# Fitting a minibinder to a strand edge of SecB

An exposed β-strand edge poses an awkward chemical problem. Its backbone offers hydrogen bonds to almost any well-aligned strand, so recognition also depends on the surrounding side chains. On the protein-export protein SecB, those surroundings mix acidic, basic and hydrophobic groups, and the strand runs into a proline-containing loop. Here a 90-residue minibinder was edited against that site, with each mutant compared with the working design, the best one up to that point. All structures and binding outcomes were computer predictions rather than measurements.

Target sequence: MARKTRSTSKKQDDKTKTEAAKDAPETEVTETPATPATAETASPATGDAAQPMLVINGQYIKDLSFEVPNAPAVFTQTGTPPEIPINIDVKARNVQANIYEVVIDIRIDAKIKNDPAFILELSYGGVFTINVPQENLQPVLLIECPRLMFPYARNIVSDITRDGGFAPLMLSPIDFAQLYRQRMQQAAEAKS

Starting binder: MREEYTLIFKARNGRAYVEVYDSRGRLLARAFKEDASPESWRRIIRRLKERILEYLRIDPEALERALEEVIEEQERDPEVYRRVTIRERR

The two are predicted to dock like this:
Amino acid sequence: MARKTRSTSKKQDDKTKTEAAKDAPETEVTETPATPATAETASPATGDAAQPMLVINGQYIKDLSFEVPNAPAVFTQTGTPPEIPINIDVKARNVQANIYEVVIDIRIDAKIKNDPAFILELSYGGVFTINVPQENLQPVLLIECPRLMFPYARNIVSDITRDGGFAPLMLSPIDFAQLYRQRMQQAAEAKS
Amino acid sequence: MREEYTLIFKARNGRAYVEVYDSRGRLLARAFKEDASPESWRRIIRRLKERILEYLRIDPEALERALEEVIEEQERDPEVYRRVTIRERR
């Protein structure tokens, strides 16, 4: 298990960590506001029609814990792939008028032959300004917002599992629309 | 030959961060709280004790001492960085 050669994360993570400042000219140019491409000529009205329906104001880690309780013994079991059950949930709350916090909760209890490999708990938050009709608010909060946030949470999980001496765990894409429908169905059944 | 663990405690912008590494540089634990209160620090350490001490032989008294030093240092300066090396017990 070569620990030094794995520190290449700087090269890949640098582009994600520094994307706020340096990602490609297109990113910096296009981040000059998603809207100007067409609207600038028509002098978009300053009314509600000119405002974007969804703005990402920020993303951050709210809570994180990662443990490798069976080290170093776990690292001698290189021939057996771990079982990695992953639990994902999404929640949202109103912070102030039209501003919401969305949180993706990820819980992973990885095991090799019933022995713990690693335990990961991540609460990853994002703040959004949302200008949509009330009937559309819940799907935006629980489907669209987490879809936009998930790649960053995936990278956190990948990096931390690599840092722990495991193969980087790359979370599969999540169908947040299906997750939302399942939760709505479970809530309806619980009331009956 | 007893294992050595490196613990890093960091308080920055009101947030608490703890990392534990083994002697080969592998990350054995990481915890983060948005709030660097004494309660958050104690909750982090309690979780580490519950999840790590059963399998790792980190001296719990050394861990508690490091925690108290971080809390005391934070009373004087809210920005804390502390690196501690703790040898495996037994």
């Amino acid at each position: 298990m070569a620990r030094k050669t794995r520190s290449t994360s700087k090269k890949q993570d640098d582009k994600t960590k520094t994307e706020a400042a340096k990602d490609a000219p297109e990113t910096e140019v296009t981040e000059t506001p998603a809207t100007p491409a067409t609207a600038e000529t028509a002098s978009p009205a300053t009314g509600d029609a000119a405002q974007p329906m969804l703005v990402i104001n920020g993303q951050y880690i709210k809570d994180l814990s990662f443990e490798v309780p069976n080290a170093p013994a776990v690292f001698t079991q290189t021939g057996t792939p771990p079982e990695i059950p992953i639990n994902i949930d999404v929640k949202a709350r109103n912070v102030q008028a039209n501003i919401y916090e969305v949180v993706i909760d990820i819980r992973i209890d990885a095991k090799i032959k019933n022995d713990p490999a690693f335990i990961l708990e991540l609460s990853y938050g994002g703040v959004f300004t949302i200008n949509v009709p009330q009937e559309n608010l819940q799907p935006v909060l629980l489907i669209e917002c987490p879809r936009l946030m998930f790649p960053y949470a995936r990278n956190i999980v990948s990096d931390i599992t690599r840092d722990g001496g495991f193969a980087p765990l790359m979370l599969s894409p999540i169908d947040f629309a299906q997750l939302y429908r399942q939760r709505m169905q479970q809530a309806a059944e619980a009331k009956s | 030959m007893r294992e050595e663990y490196t613990l890093i405690f960091k308080a920055r912008n009101g947030r608490a961060y703890v990392e534990v590494y083994d002697s080969r540089g592998r990350l054995l634990a990481r915890a983060f709280k948005e709030d660097a209160s004494p309660e958050s620090w104690r909750r982090i350490i309690r979780r580490l004790k519950e999840r790590i001490l059963e399998y790792l032989r980190i001296d719990p008294e050394a861990l508690e001492r490091a925690l108290e030093e971080v809390i005391e240092e934070q009373e004087r300066d809210p920005e804390v960085y502390r690196r501690v090396t703790i040898r495996e017990r037994r």

In the starting model, the binder's third strand lay along the target's edge, with binder L28, R30 and F32 making backbone hydrogen bonds to target V68, F66 and L64, respectively. Salt bridges joined binder R30 to target D163, binder K33 to target D63, and binder E34 to target K62. From the binder's first helix, R47 reached target S65 and R51 paired with target E67 and E121. Just beyond that helix, binder Y55 and L56 rested against the target loop from P69 to A71.

## Y55->I

The binder loop edit Y55->I was predicted to be damaging. Tyrosine had covered target P69 and N70, whereas isoleucine reached only P69. The pose shifted, and binder R47 replaced K33 as the salt-bridge partner of target D63. A flat ring may have suited the proline loop better than a branched side chain, and tyrosine stayed.

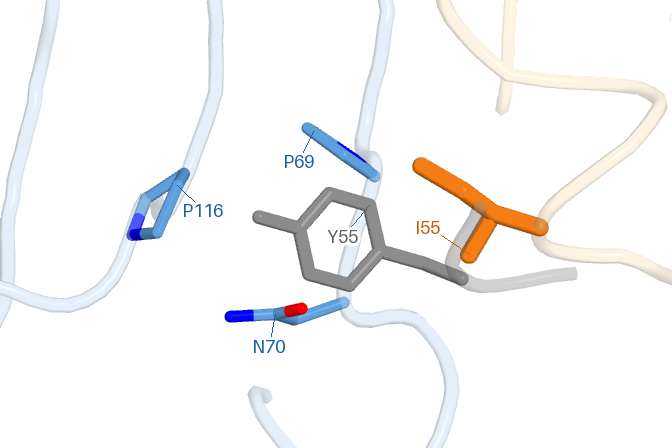
Y55->I beside target P69, N70 and P116, with the old side chain in gray, the new one in orange and target residues in blue. Each close-up shows one of several predicted models, with close polar atoms joined by dashes; the text goes by what most predictions agree on, which may be fewer bonds.

## L27->N

With L27->N, in the loop before the binder's third strand, predicted affinity was about the same. Asparagine gave up leucine's hydrophobic contacts with target F66 and I160 but retained the backbone hydrogen bond to target D163. Those nonpolar contacts apparently contributed little, and the edit was not kept.

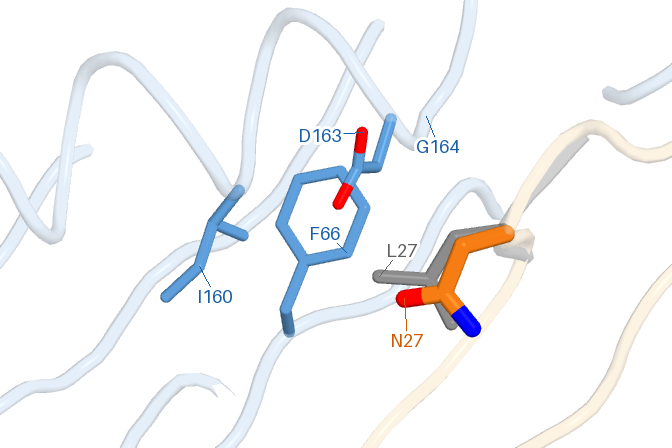
L27->N with target F66, I160, D163 and G164.

## A31->S

Predicted affinity rose with A31->S, in the binder's third strand. Alanine had only grazed target L64 and S65, and serine merely brushed L64, so the contacts did not explain the gain. This mutant became the working design.

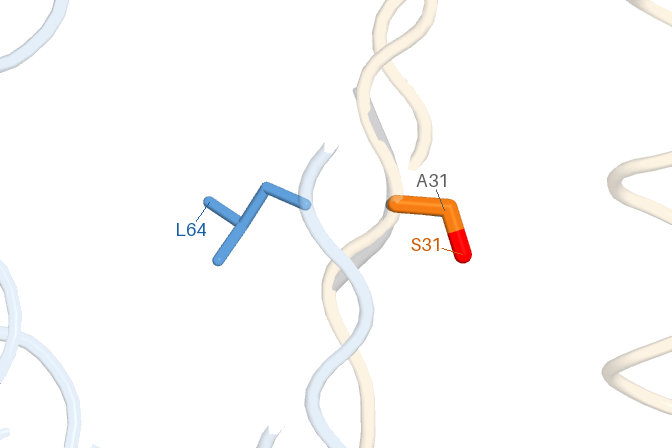
A31->S near target L64, with the old binder laid onto the new pose.

## L56->M

The loop edit L56->M was predicted to be tolerated, without benefit. Leucine had leaned against target A71, while methionine found no lasting partner in the shifted pose. This suggested that the leucine contact was dispensable, although the working design remained unchanged.

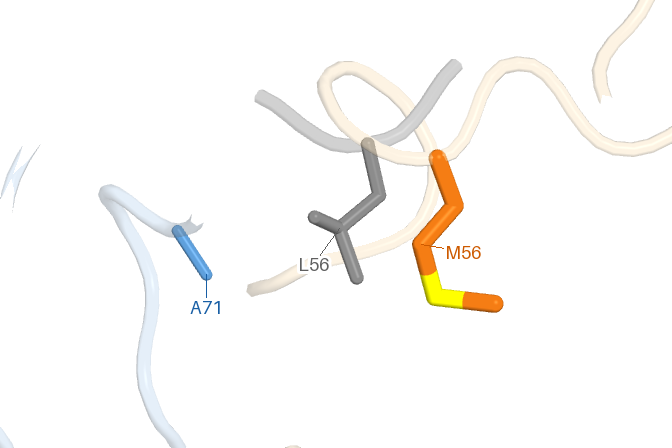
L56->M next to target A71.

## L28->M

L28->M, at the start of the third strand, gave a comparable predicted binder. As the pose adjusted, methionine preserved the backbone hydrogen bond to target V68 and the contacts with target A71 and F75, and also nestled against V68. Either hydrophobic side chain seemed adequate, and leucine was retained.

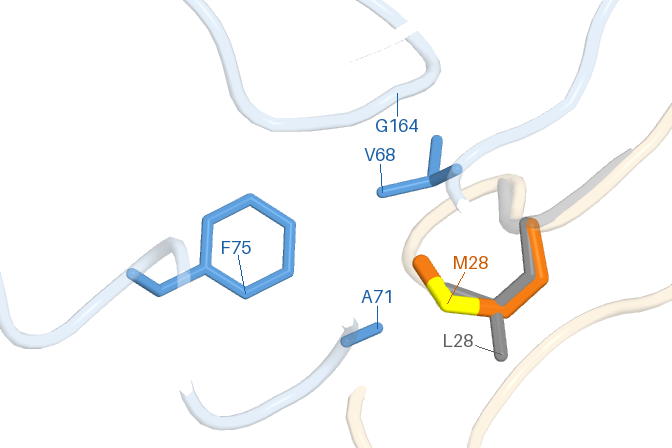
L28->M among target V68, A71, F75 and G164.

## A29->S

In the same strand, A29->S was predicted to be advantageous. Serine kept alanine's contact with target E67 and added a hydrogen bond to the backbone of target F66. The binder resettled: its E34 gained a backbone hydrogen bond to target K62, and its Y55 and L56 met target P116 and P69, while binder L27 lost its backbone bond to target D163.

A small hydroxyl group can reach backbone atoms where two strands run close together. That bond, along with the extended strand pairing, plausibly accounted for the gain. S29 was carried forward with S31.

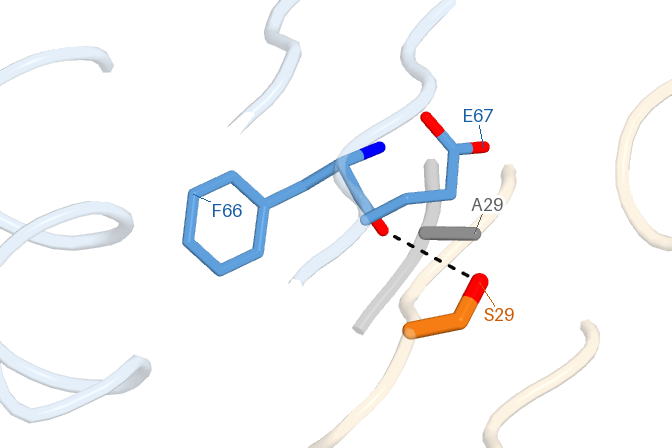
A29->S alongside target F66 and E67.

## Y81->R

Y81->R, in the binder's fourth strand, made a far poorer predicted binder and was discarded. Neither residue held a steady contact with the target, yet the pose moved and binder E34 lost its backbone bond to target K62. The cause was presumably indirect, perhaps a loss of aromatic packing within the binder.

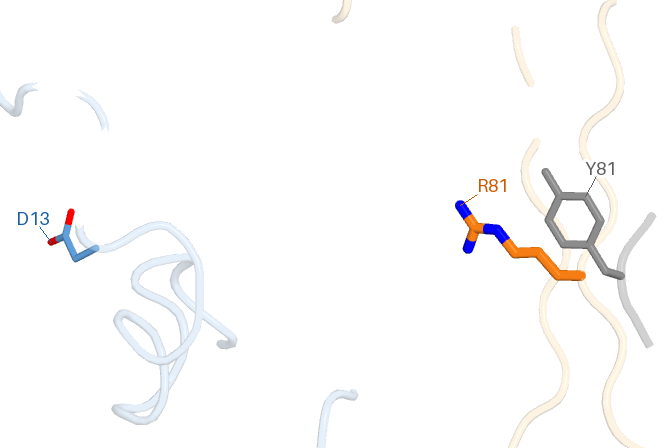
Y81->R shown with target D13.

## L53->P

Predicted affinity fell sharply with L53->P, in the first helix. Leucine had made no stable target contact. Proline touched target P69, but in the altered pose binder L56 lost that same partner and binder Y55 left target P116. Proline lacks the amide hydrogen needed for helical hydrogen bonding, so it may have distorted the helix end that positions this loop. Leucine stayed.

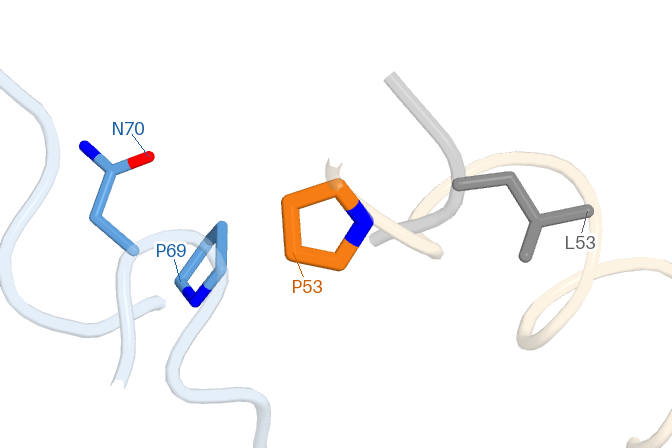
L53->P near target P69 and N70.

## K10->E

The charge reversal K10->E, in the binder's first strand, left predicted affinity essentially unchanged. Neither lysine nor glutamate engaged the target consistently, so the charge here seemed to matter little. The edit was not adopted.

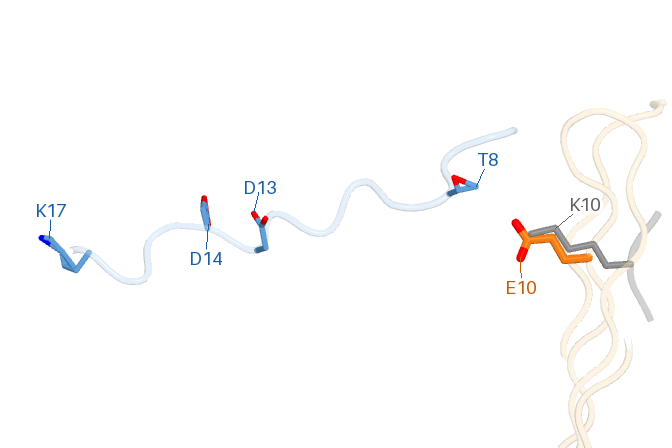
K10->E with target T8, D13, D14 and K17.

## L48->F

The helix mutant L48->F was expected to be a much weaker binder. Leucine had only skimmed target E67, and phenylalanine made no persistent target contact. So small a loss hardly explained the result; more likely, the larger ring disturbed the binder's own packing and thereby shifted its pose. The working design kept leucine.

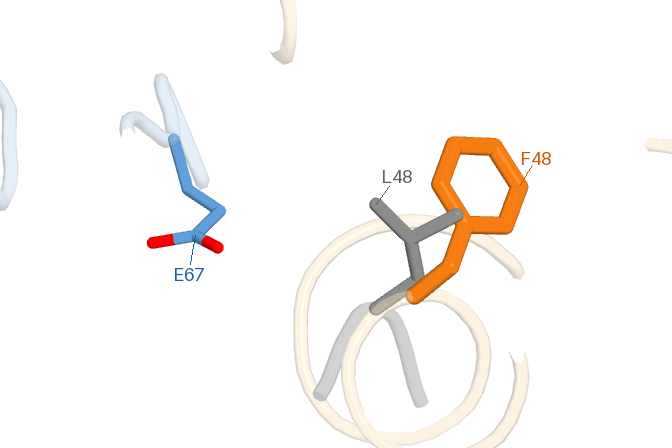
L48->F and target E67.

## R30->Y

R30->Y, midway along the third strand, was predicted to be severely damaging and was dropped. Tyrosine maintained the backbone hydrogen bond to target F66 and the contact with target I160, and also touched target L64, but it could not replace arginine's salt bridge to target D163. The pose changed too, separating binder Y55 from target P116 and binder L56 from target P69. The missing charge pair was the likeliest cause, with added nonpolar contact a poor substitute.

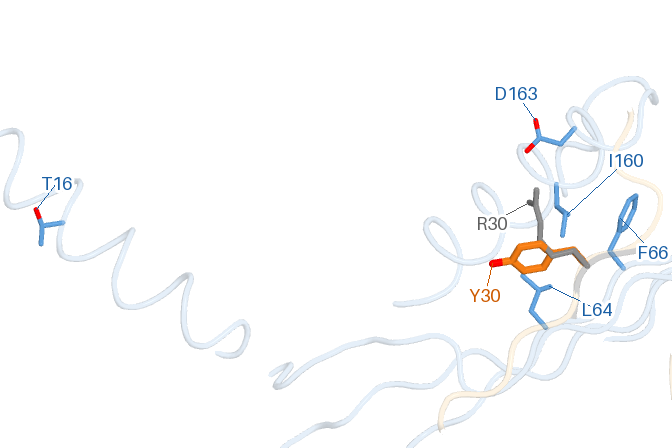
R30->Y with target T16, L64, F66, I160 and D163.

## R12->E

With R12->E, in the first strand, predicted affinity fell steeply. Arginine had no regular target partner, and glutamate made only glancing contact with target K11 and Q12. The binder moved and its E34 lost the backbone bond to target K62, although other contacts formed. These changes did not clearly explain so large a penalty. Arginine was retained.

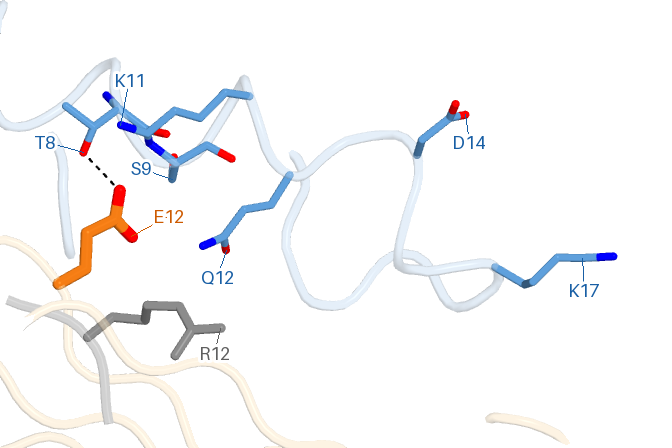
R12->E with target T8, S9, K11, Q12, D14 and K17.

## L56->H

L56->H produced a better predicted binder. In the working design, leucine had lain against target P69; histidine instead hydrogen-bonded to the backbone of target P69 and A71. The accompanying shift brought binder R26 against target P72 and binder Y55 against target N70.

Since methionine had made no difference here in an earlier background, the useful feature was probably the polar imidazole ring, which can bond to exposed loop backbone as neither hydrophobic side chain could. H56 joined S29 and S31 in the working design.

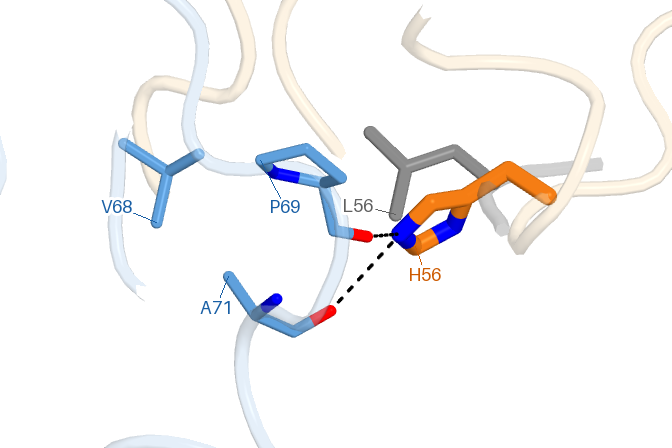
L56->H beside target V68, P69 and A71.

## S29->Y

The strand mutant S29->Y was expected to be a weaker binder. Tyrosine still contacted target E67 but lost serine's hydrogen bond to the backbone of target F66. Nearby, binder R47 switched its salt bridge from target D63 to E67, and binder R51 lost its bridge to target E121. Serine had now outperformed both alanine and tyrosine, suggesting that this position favored a hydroxyl held close to the backbone, and it stayed.

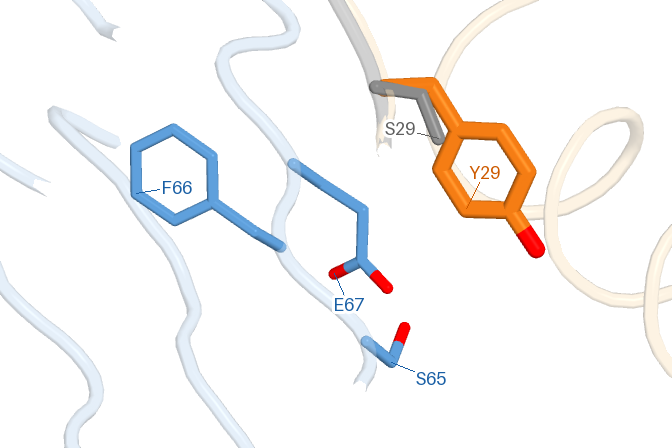
S29->Y with target S65, F66 and E67, the old binder superposed on the new pose.

## F32->Y

F32->Y, further along the same strand, was predicted to be tolerated. Despite a shift in pose, tyrosine lay against target I61 and K62 and made the backbone hydrogen bond to target L64, just as phenylalanine had. The extra hydroxyl brought no evident advantage and was not carried forward.

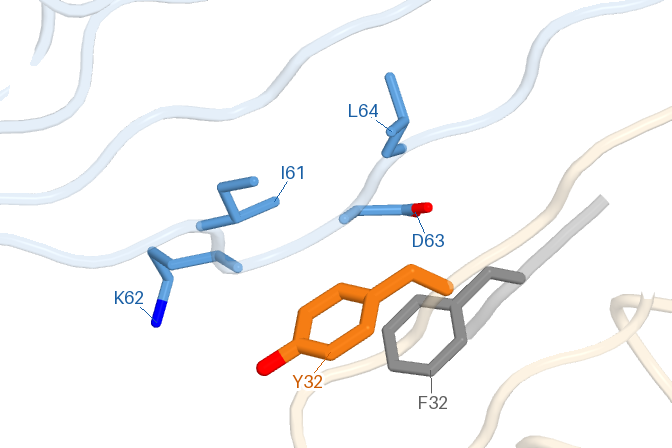
F32->Y against target I61, K62, D63 and L64.

## R26->I

Predicted affinity held roughly level with the loop edit R26->I. Arginine had rested on target P72, whereas isoleucine sat at the fringe of target A71, P72 and F75. In the new pose binder L28 regained target A71, while binder E34 approached the like-charged target E101. These effects may have offset each other, and arginine remained.

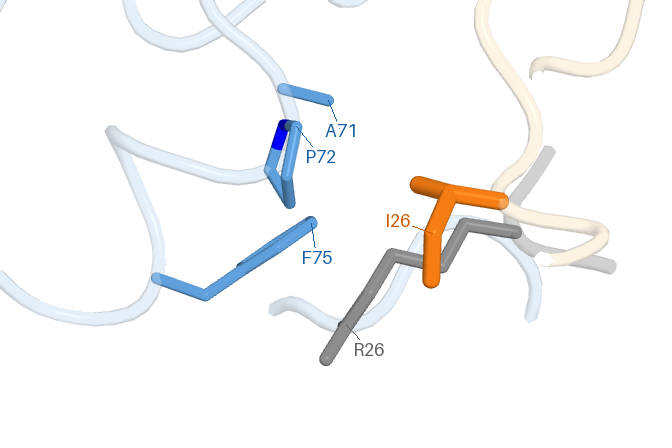
R26->I near target A71, P72 and F75.

## The design with A29->S, A31->S and L56->H

The best design overall carried A29->S, A31->S and L56->H. It was a far better predicted binder than the starting design, and its interface was modelled with confidence.

Final binder: MREEYTLIFKARNGRAYVEVYDSRGRLLSRSFKEDASPESWRRIIRRLKERILEYHRIDPEALERALEEVIEEQERDPEVYRRVTIRERR

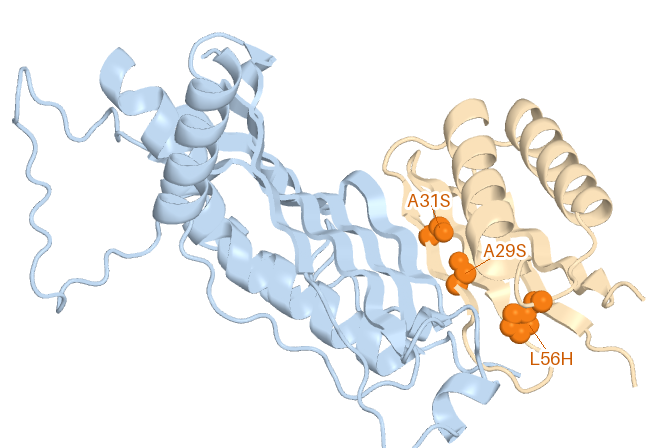
The whole final complex, with the target in pale blue, the binder in pale orange and the side chains changed from the start as orange spheres.

The predictions favored a binder whose residues 28 to 34 paired with the target backbone from K62 to V68. Along that stretch they preferred serine at binder position 29, within reach of the target F66 backbone, and serine at 31, for reasons the contacts left unclear. Binder R30 supplied a positive partner for target D163, while binder K33, R47 and R51 complemented target D63, E67 and E121, although these last binder positions were never edited. At the target's proline loop, the preferred binder residues were an aromatic Y55 and a hydrogen-bonding H56.

Binder positions 28 and 32 accepted similar hydrophobic or aromatic side chains, and 10, 26 and 27 tolerated larger changes in chemistry. The predictions disfavored a bulky ring at binder position 29, an uncharged ring at 30 and isoleucine at 55. They also strongly disfavored glutamate at 12, phenylalanine at 48, proline at 53 and arginine at 81, where the original binder residues had little or no target contact but may have held the binding surface in shape.